Interviewer: The target is S23 ribosomal protein: METSFLSQKGNYRNLIAYQKAECIYDITYYFAHHFLDRNDRTIDQMIQAAHSGKQNIAEGCAASTTSAETEIKLVNVARASLQELLIDYEDYLRVRNLIKWNVNDKNAIITRRVCAKHNESAFYRNAIQIRTDETIANIAITLIYQEDVLLRKYLNHIKDDFVKHGGIREQMTRARIEYRNKQ

The starting minibinder is: MSPEEIFDKLSDLAKDPENWDEFIEIARENRDLLSKNSGYFSKIIDKIDFDEISDKALKFFFEFLP

Predicted starting complex, target first:
């Protein structure tokens, strides 16, 4: 599990962070189409924010073999997009007098524990079918919080690796120097 | 088993983590009753330490979200 959230040289589908972003996208697609009026521009805005979150993780992973700076930039764009989505869910609940579950609510505790253990989108697609808009929004909010923790850890790993080993140019320079010294 | 007996049984089973398989079995058999009486079921759930329960029990309680 630990290695699944680390960069794997362009294979983003094995990243837990990507898997959770896919869950968030699928839930948001369902939520926006089922609970917002069909002419509400928020439908497209929420889906685009979820899409941007997921796609920028995949693009960052693809860039990991060539540029740490590009990888960091793309992951931070994903984080910003997911924070926009978080606000959209919070706004939905607030203006409708629905409840954002507090941290000690039993439903929040159950949801946090389940979301930490399930990264497959099919699980959530099945789980949300008969749930209220309040419940689905709170599941999405929980996943977004957990996703940001994962992305922050991912960024720290990229930065630590860059400090320890340098960028690709520095690593290649060091290898050339070592080769010459052995001759 | 009467509704009152079911709630009493679930309340007793909730006191001990070793009883989760039996708790879940009875709760599933009586899902409609528990859904219609969510206030009573909520009081039983409030006594549970969700940090100590199994993944199977967590998934079961997730199925009862509104």
């Amino acid at each position: 599990m630990e290695t699944s959230f680390l960069s794997q040289k362009g294979n983003y589908r094995n990243l837990i962070a990507y898997q959770k972003a896919e869950c968030i996208y699928d839930i948001t697609y369902y939520f926006a189409h089922h609970f917002l009026d069909r002419n509400d521009r928020t439908i497209d805005q929420m889906i685009q924010a979820a899409h941007s979150g997921k796609q920028n993780i995949a693009e960052g992973c693809a860039a990991s073999t060539t540029s740490a700076e590009t990888e960091i930039k793309l992951v931070n764009v994903a984080r910003a997009s997911l924070q926009e989505l978080l606000i959209d869910y919070e706004d939905y609940l607030r203006v409708r007098n629905l409840i954002k579950w507090n941290v000690n609510d039993k439903n929040a505790i159950i949801t946090r524990r389940v979301c930490a253990k399930h990264n497959e989108s099919a699980f959530y697609r099945n789980a949300i079918q008969i749930r209220t808009d309040e419940t689905i929004a709170n599941i999405a909010i929980t996943l977004i919080y957990q996703e940001d923790v994962l992305l922050r850890k991912y960024l720290n790993h990229i930065k630590d690796d860059f400090v320890k080993h340098g960028g690709i140019r520095e690593q290649m320079t060091r290898a050339r120097i070592e080769y010459r010294n052995k001759q | 088993m009467s509704p009152e007996e079911i709630f009493d049984k679930l309340s007793d089973l909730a006191k001990d983590p070793e009883n989760w398989d039996e708790f879940i079995e009875i709760a599933r058999e009586n899902r409609d009753l528990l859904s219609k009486n969510s206030g009573y079921f909520s009081k039983i759930i409030d006594k549970i330490d969700f940090d100590e329960i199994s993944d199977k029990a967590l998934k079961f309680f997730f199925e009862f979200l509104p």

Designer: All structures and binding changes here are computed, and none is confirmed by measurement.

Interviewer: The first step swaps binder D51->Y and L65->D. D51 forms a salt bridge with target R113, while L65 rests against target W101, N107 and T135. What happens?

Designer: The predicted effect is strongly negative, with no reliable pose. Putting charge into a packed site probably costs, as may losing the salt bridge.

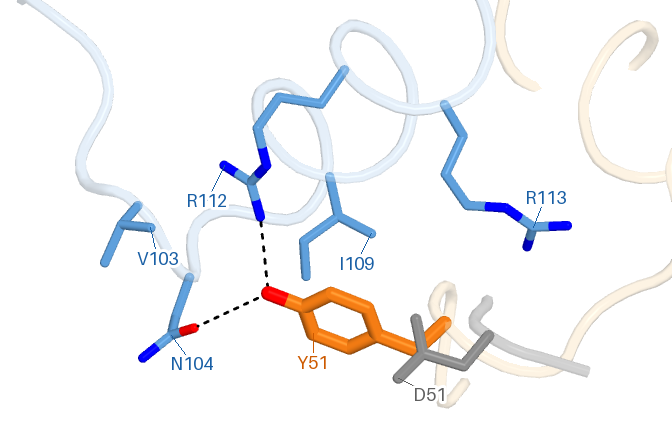
D51->Y near target I109 and R113, with the old side chain gray, the new orange and target residues blue. Only one of the repeated predictions is pictured each time, with dashes for its possible hydrogen bonds; some don't hold up in repeat predictions, and the text doesn't count them.

Interviewer: Back on the starting design, what about S42->W and D46->W in helix 3? S42 has no steady contact, and D46 grazes target K106.

Designer: This is expected to be a weaker binder. Its placement is uncertain, though two tryptophans may crowd the interface's edge.

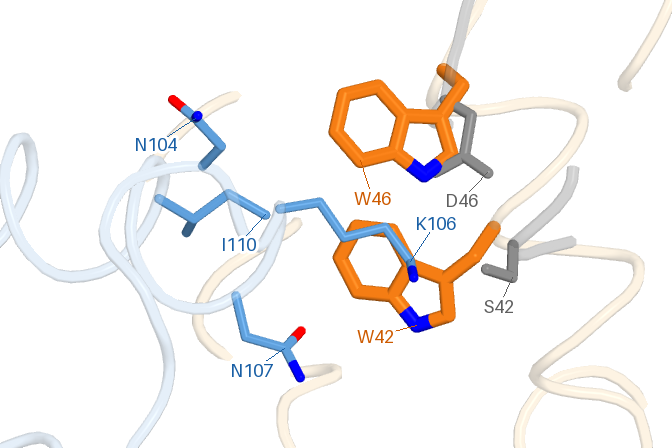
S42->W and D46->W near target K106 and N107.

Interviewer: And D51->I with L65->K, at the loop positions touching target R113 and W101 respectively?

Designer: Far inferior by the score, without a dependable pose. Positive charge may suit position 65 no better than negative, but the salt bridge is removed too.

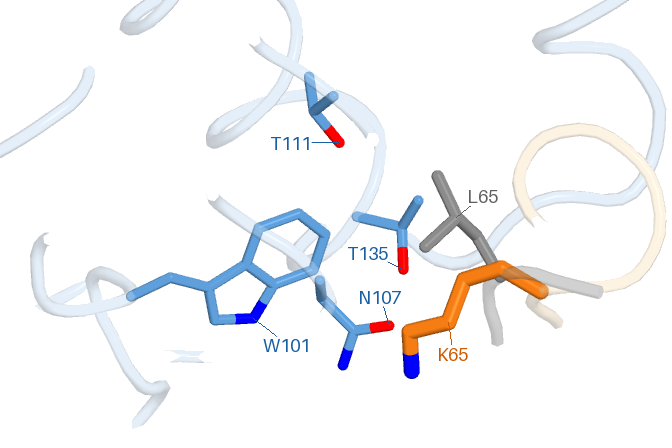
L65->K near target W101, N107 and T135.

Interviewer: Next, L65->E comes with D55->F. D55, in helix 4, pairs with target K117.

Designer: That is predicted to weaken binding greatly, and the docking is unresolved. Again a charged residue 65 accompanies a lost ion pair, so either could be responsible.

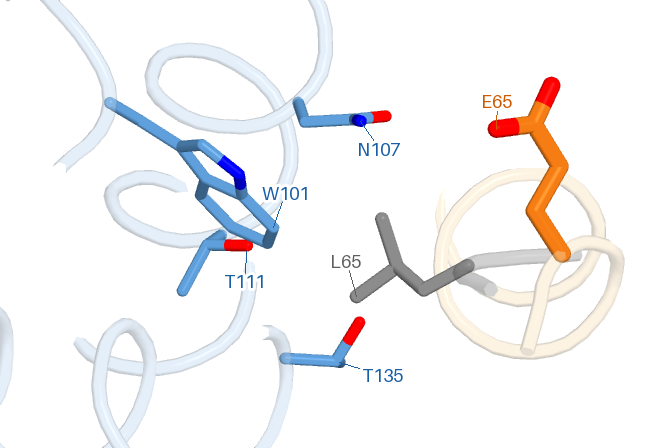
L65->E near target W101, N107 and T135.

Interviewer: What about D51->N and F62->L? Binder F62, in helix 4, nestles among target I110, T111, V114, F123, A127 and I139.

Designer: Predicted binding falls sharply. No clear pose emerges; leucine may underfill that hydrophobic pocket, and asparagine lacks the charge to pair with target R113.

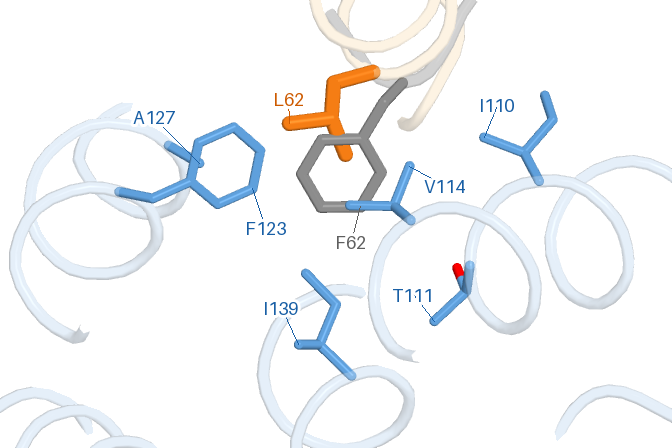
F62->L near target V114, F123 and I139.

Interviewer: Suppose S42->D, at a position without steady contact, joins F62->T and L65->Q at the two packed sites?

Designer: A much weaker binder is expected, with no trustworthy placement. Turning both hydrophobic side chains polar plausibly strips away the anchors.

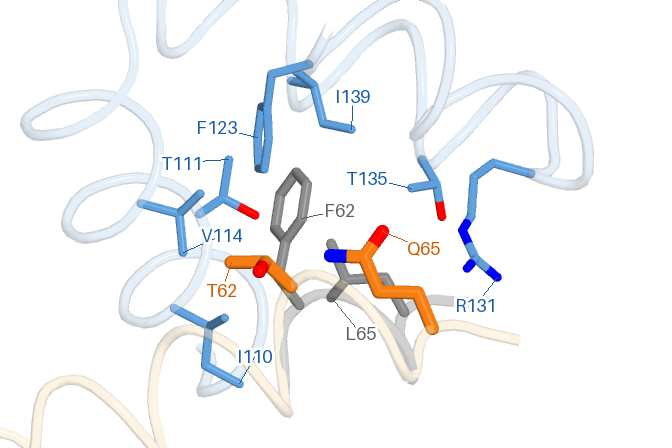
F62->T and L65->Q, overlaid on the earlier pose, near target F123, T135 and I139.

Interviewer: Now L58->Q, F61->L and E63->Q, all in helix 4. L58 touches target R113 and V114, F61 touches target I110, and E63's backbone hydrogen-bonds to target R131.

Designer: The predicted effect is negative and the pose uncertain. Polar glutamine at 58 is a reasonable suspect, but is not isolated.

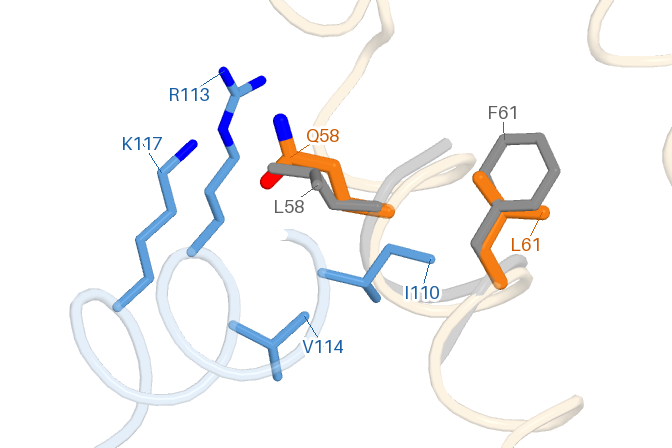
L58->Q and F61->L near target I110, R113 and V114.

Interviewer: How about D46->W, F62->D and E63->Y, which face target K106, the pocket and R131 respectively?

Designer: By the score it is far inferior, and no convincing complex forms. Burying aspartate among hydrophobic residues is the likeliest cost.

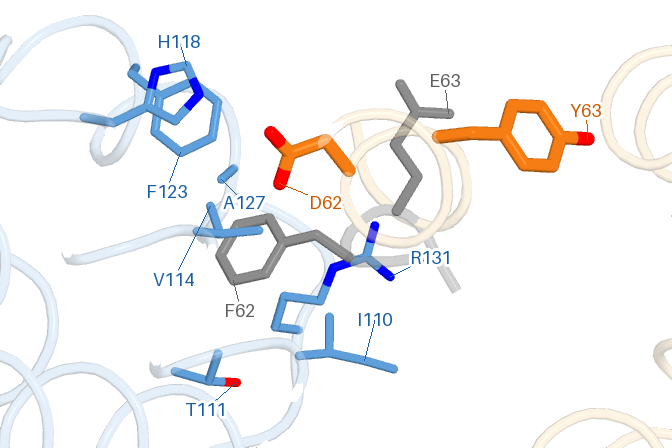
F62->D and E63->Y, overlaid on the earlier pose, near target F123 and R131.

Interviewer: Next are S38->R and L65->I. S38, in helix 3, lacks steady contact; L65, besides its packing, makes a backbone hydrogen bond to target R131.

Designer: This is predicted to strengthen binding greatly and becomes the running best. I65 keeps leucine's contacts, and R38 finds no steady partner. Binder F62 gains a backbone hydrogen bond to target R131 but leaves target A127, and D55 loses its packing against target K117. Staying hydrophobic at 65 probably preserves the fit, but the contacts do not explain so large a gain.

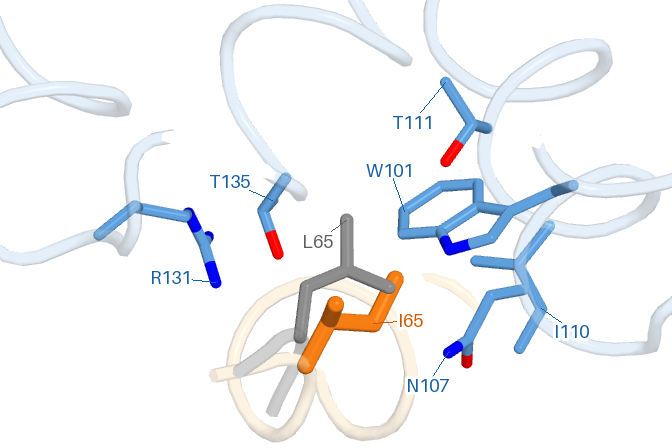
L65->I near target W101, N107 and T135.

Interviewer: On that design, what do S35->L and E63->T do? S35, in helix 2, has no steady partner, and E63 now only brushes target R131.

Designer: The pair is inferior by the score. Both positions behave as before, and binder K59 gains contact with target F123, so the decline is unexplained.

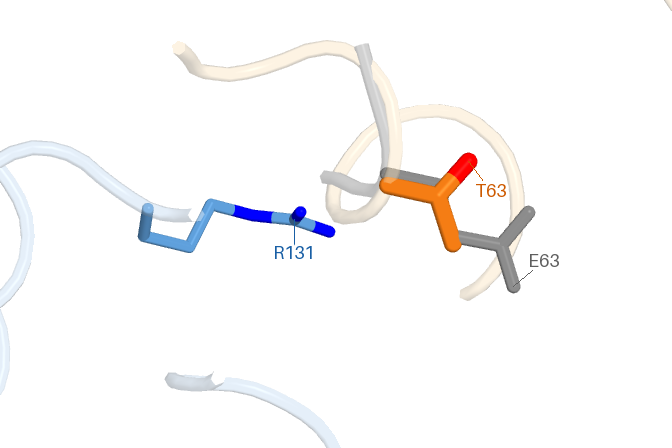
E63->T beside target R131.

Interviewer: And D46->T with I48->Q? D46 now meets target K106 through packing and a backbone hydrogen bond, while loop residue I48 grazes it.

Designer: Binding is predicted to weaken greatly. T46 keeps the packing without the hydrogen bond, and Q48 has no steady contact. A looser hold around target K106 may contribute.

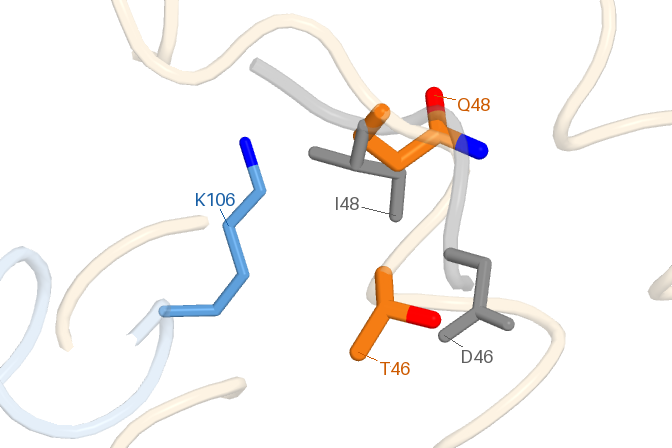
D46->T and I48->Q near target K106, with the old binder overlaid on the new pose.

Interviewer: What of F62->I, in the pocket, with P66->H? The binder's terminal proline makes a backbone-to-backbone hydrogen bond with target T132.

Designer: The predicted effect is strongly negative, leaving no reliable pose. Isoleucine may not fill the ring's space, and replacing proline may loosen the tail.

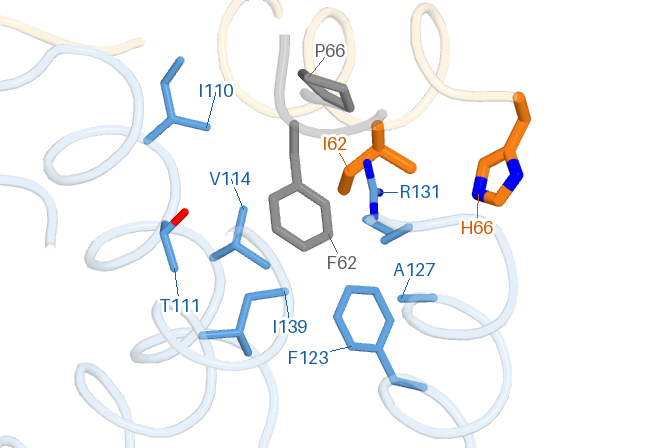
F62->I and P66->H, overlaid on the earlier pose, near target V114, F123 and R131.

Interviewer: Then L58->Y with E63->T? L58 lies against target I110, R113, V114 and K117, and E63 skims target R131.

Designer: That is expected to be a far weaker binder. Y58 retains target R113 and K117 but loses the hydrophobic I110 and V114, while T63 still skims R131. Tyrosine's hydroxyl may fit that nonpolar patch poorly.

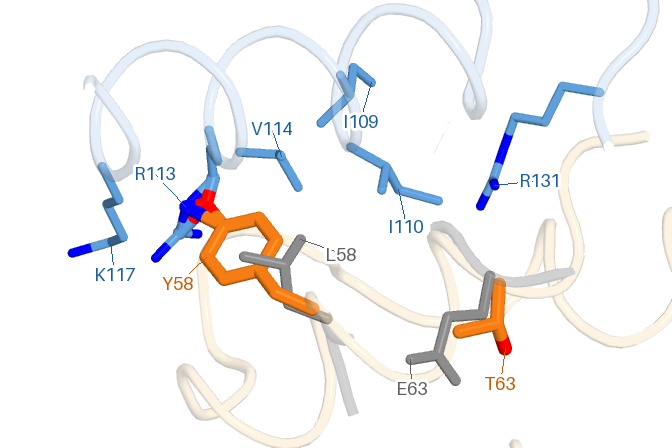
L58->Y and E63->T near target R113, V114, K117 and R131.

Interviewer: And F61->L with E63->T, where F61 leans on target I110?

Designer: This is superior by the score, and both swaps carry forward. L61 still touches target I110, and T63 hardly reaches target R131. Binder F50 gains packing and D51 a salt bridge with target R113. D55 trades its bridge to target K117 for a hydrogen bond to target H118, while F50 leaves target K106 and P66 loses its bond to target T132. The smaller leucine may let the helix resettle, though neither swap is tested alone.

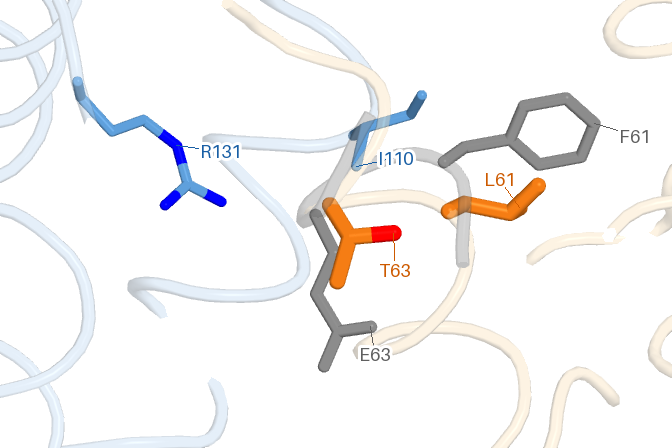
F61->L and E63->T near target I110 and R131.

Interviewer: Next come L61->Y and I65->S. Both old residues touch target I110, and I65 also meets target W101, N107 and T135.

Designer: Predicted binding drops steeply, and the placement is uncertain. Serine is probably too small and polar for 65, and tyrosine may crowd 61.

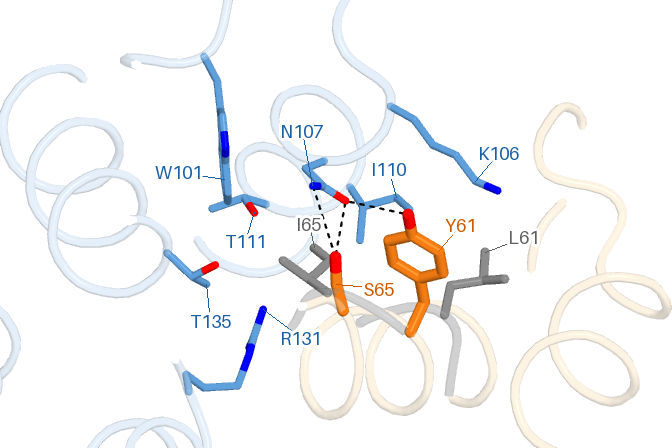
I65->S and L61->Y near target W101, I110 and T135.

Interviewer: What about I45->V, where helix 3 touches target K106, together with F62->G in the pocket?

Designer: It is far inferior by the score. V45 keeps its contact, whereas G62 keeps only the backbone bond to target R131 and loses all its packing. The emptied pocket is the likely cause.

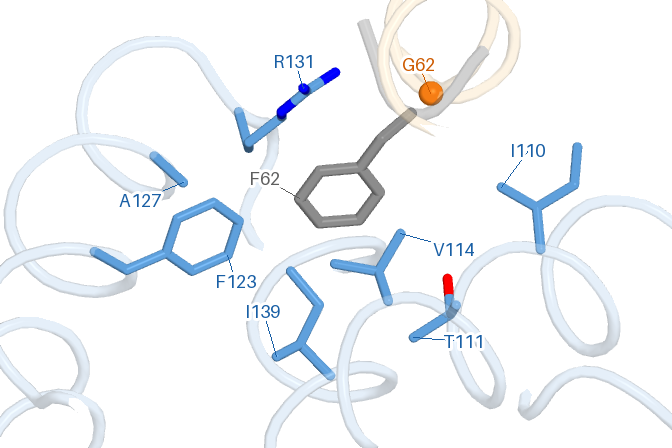
F62->G near target I110, V114, F123 and I139.

Interviewer: Now S42->N, L58->F and I65->L. S42 currently touches target K106, L58 meets target R113, V114 and K117, and I65 sits by target W101.

Designer: This is expected to be a stronger binder and becomes the running best. N42 has no steady contact, F58 lies against target I110 and R113, and L65 keeps isoleucine's partners except I110. Elsewhere, binder F50 regains target K106, D46 loses a salt bridge to it, and R38 approaches the like-charged target R131. A ring without tyrosine's hydroxyl may suit 58, but the three swaps cannot be separated.

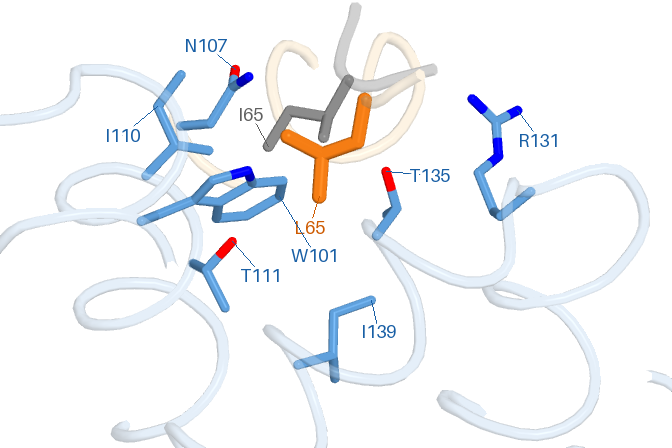
I65->L near target W101, N107 and T135.

Interviewer: Which design is best overall?

Designer: That one, predicted to bind far more strongly than the start, with a confidently modelled interface. It carries S38->R, S42->N, L58->F, F61->L and E63->T, with leucine restored at 65: MSPEEIFDKLSDLAKDPENWDEFIEIARENRDLLSKNRGYFNKIIDKIDFDEISDKAFKFLFTFLP

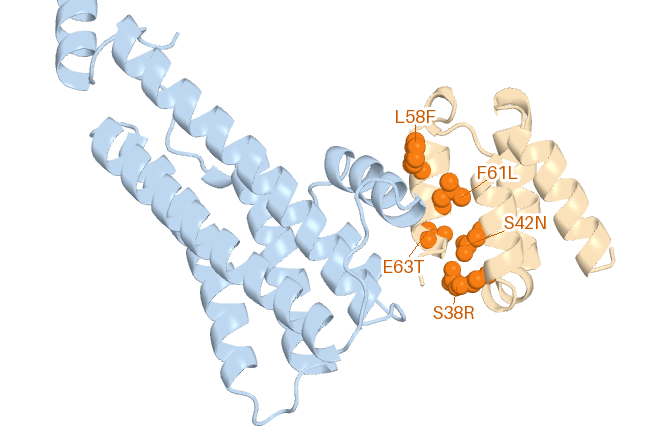
The final complex, with the target pale blue, the binder pale orange and side chains differing from the start as orange spheres.

Interviewer: So what does this target want from a binder?

Designer: The predictions favor a hydrophobic face on helix 4 and its tail. That means phenylalanine at binder 62, filling the pocket around target V114, F123 and I139, and leucine or isoleucine at 65, beside target W101. Leucine or phenylalanine suits 58 and 61, near target I110.

Around that core, the best design keeps binder I45 and F50 against target K106, acidic D51 and D55 opposite target R113 and K117, and backbone hydrogen bonds from its C-terminal end to target R131, T132 and T135.

The predictions disfavor smaller or polar residues at 62, charged or polar ones at 65, and glutamine or tyrosine at 58. Since every step combines swaps, these preferences remain inferences.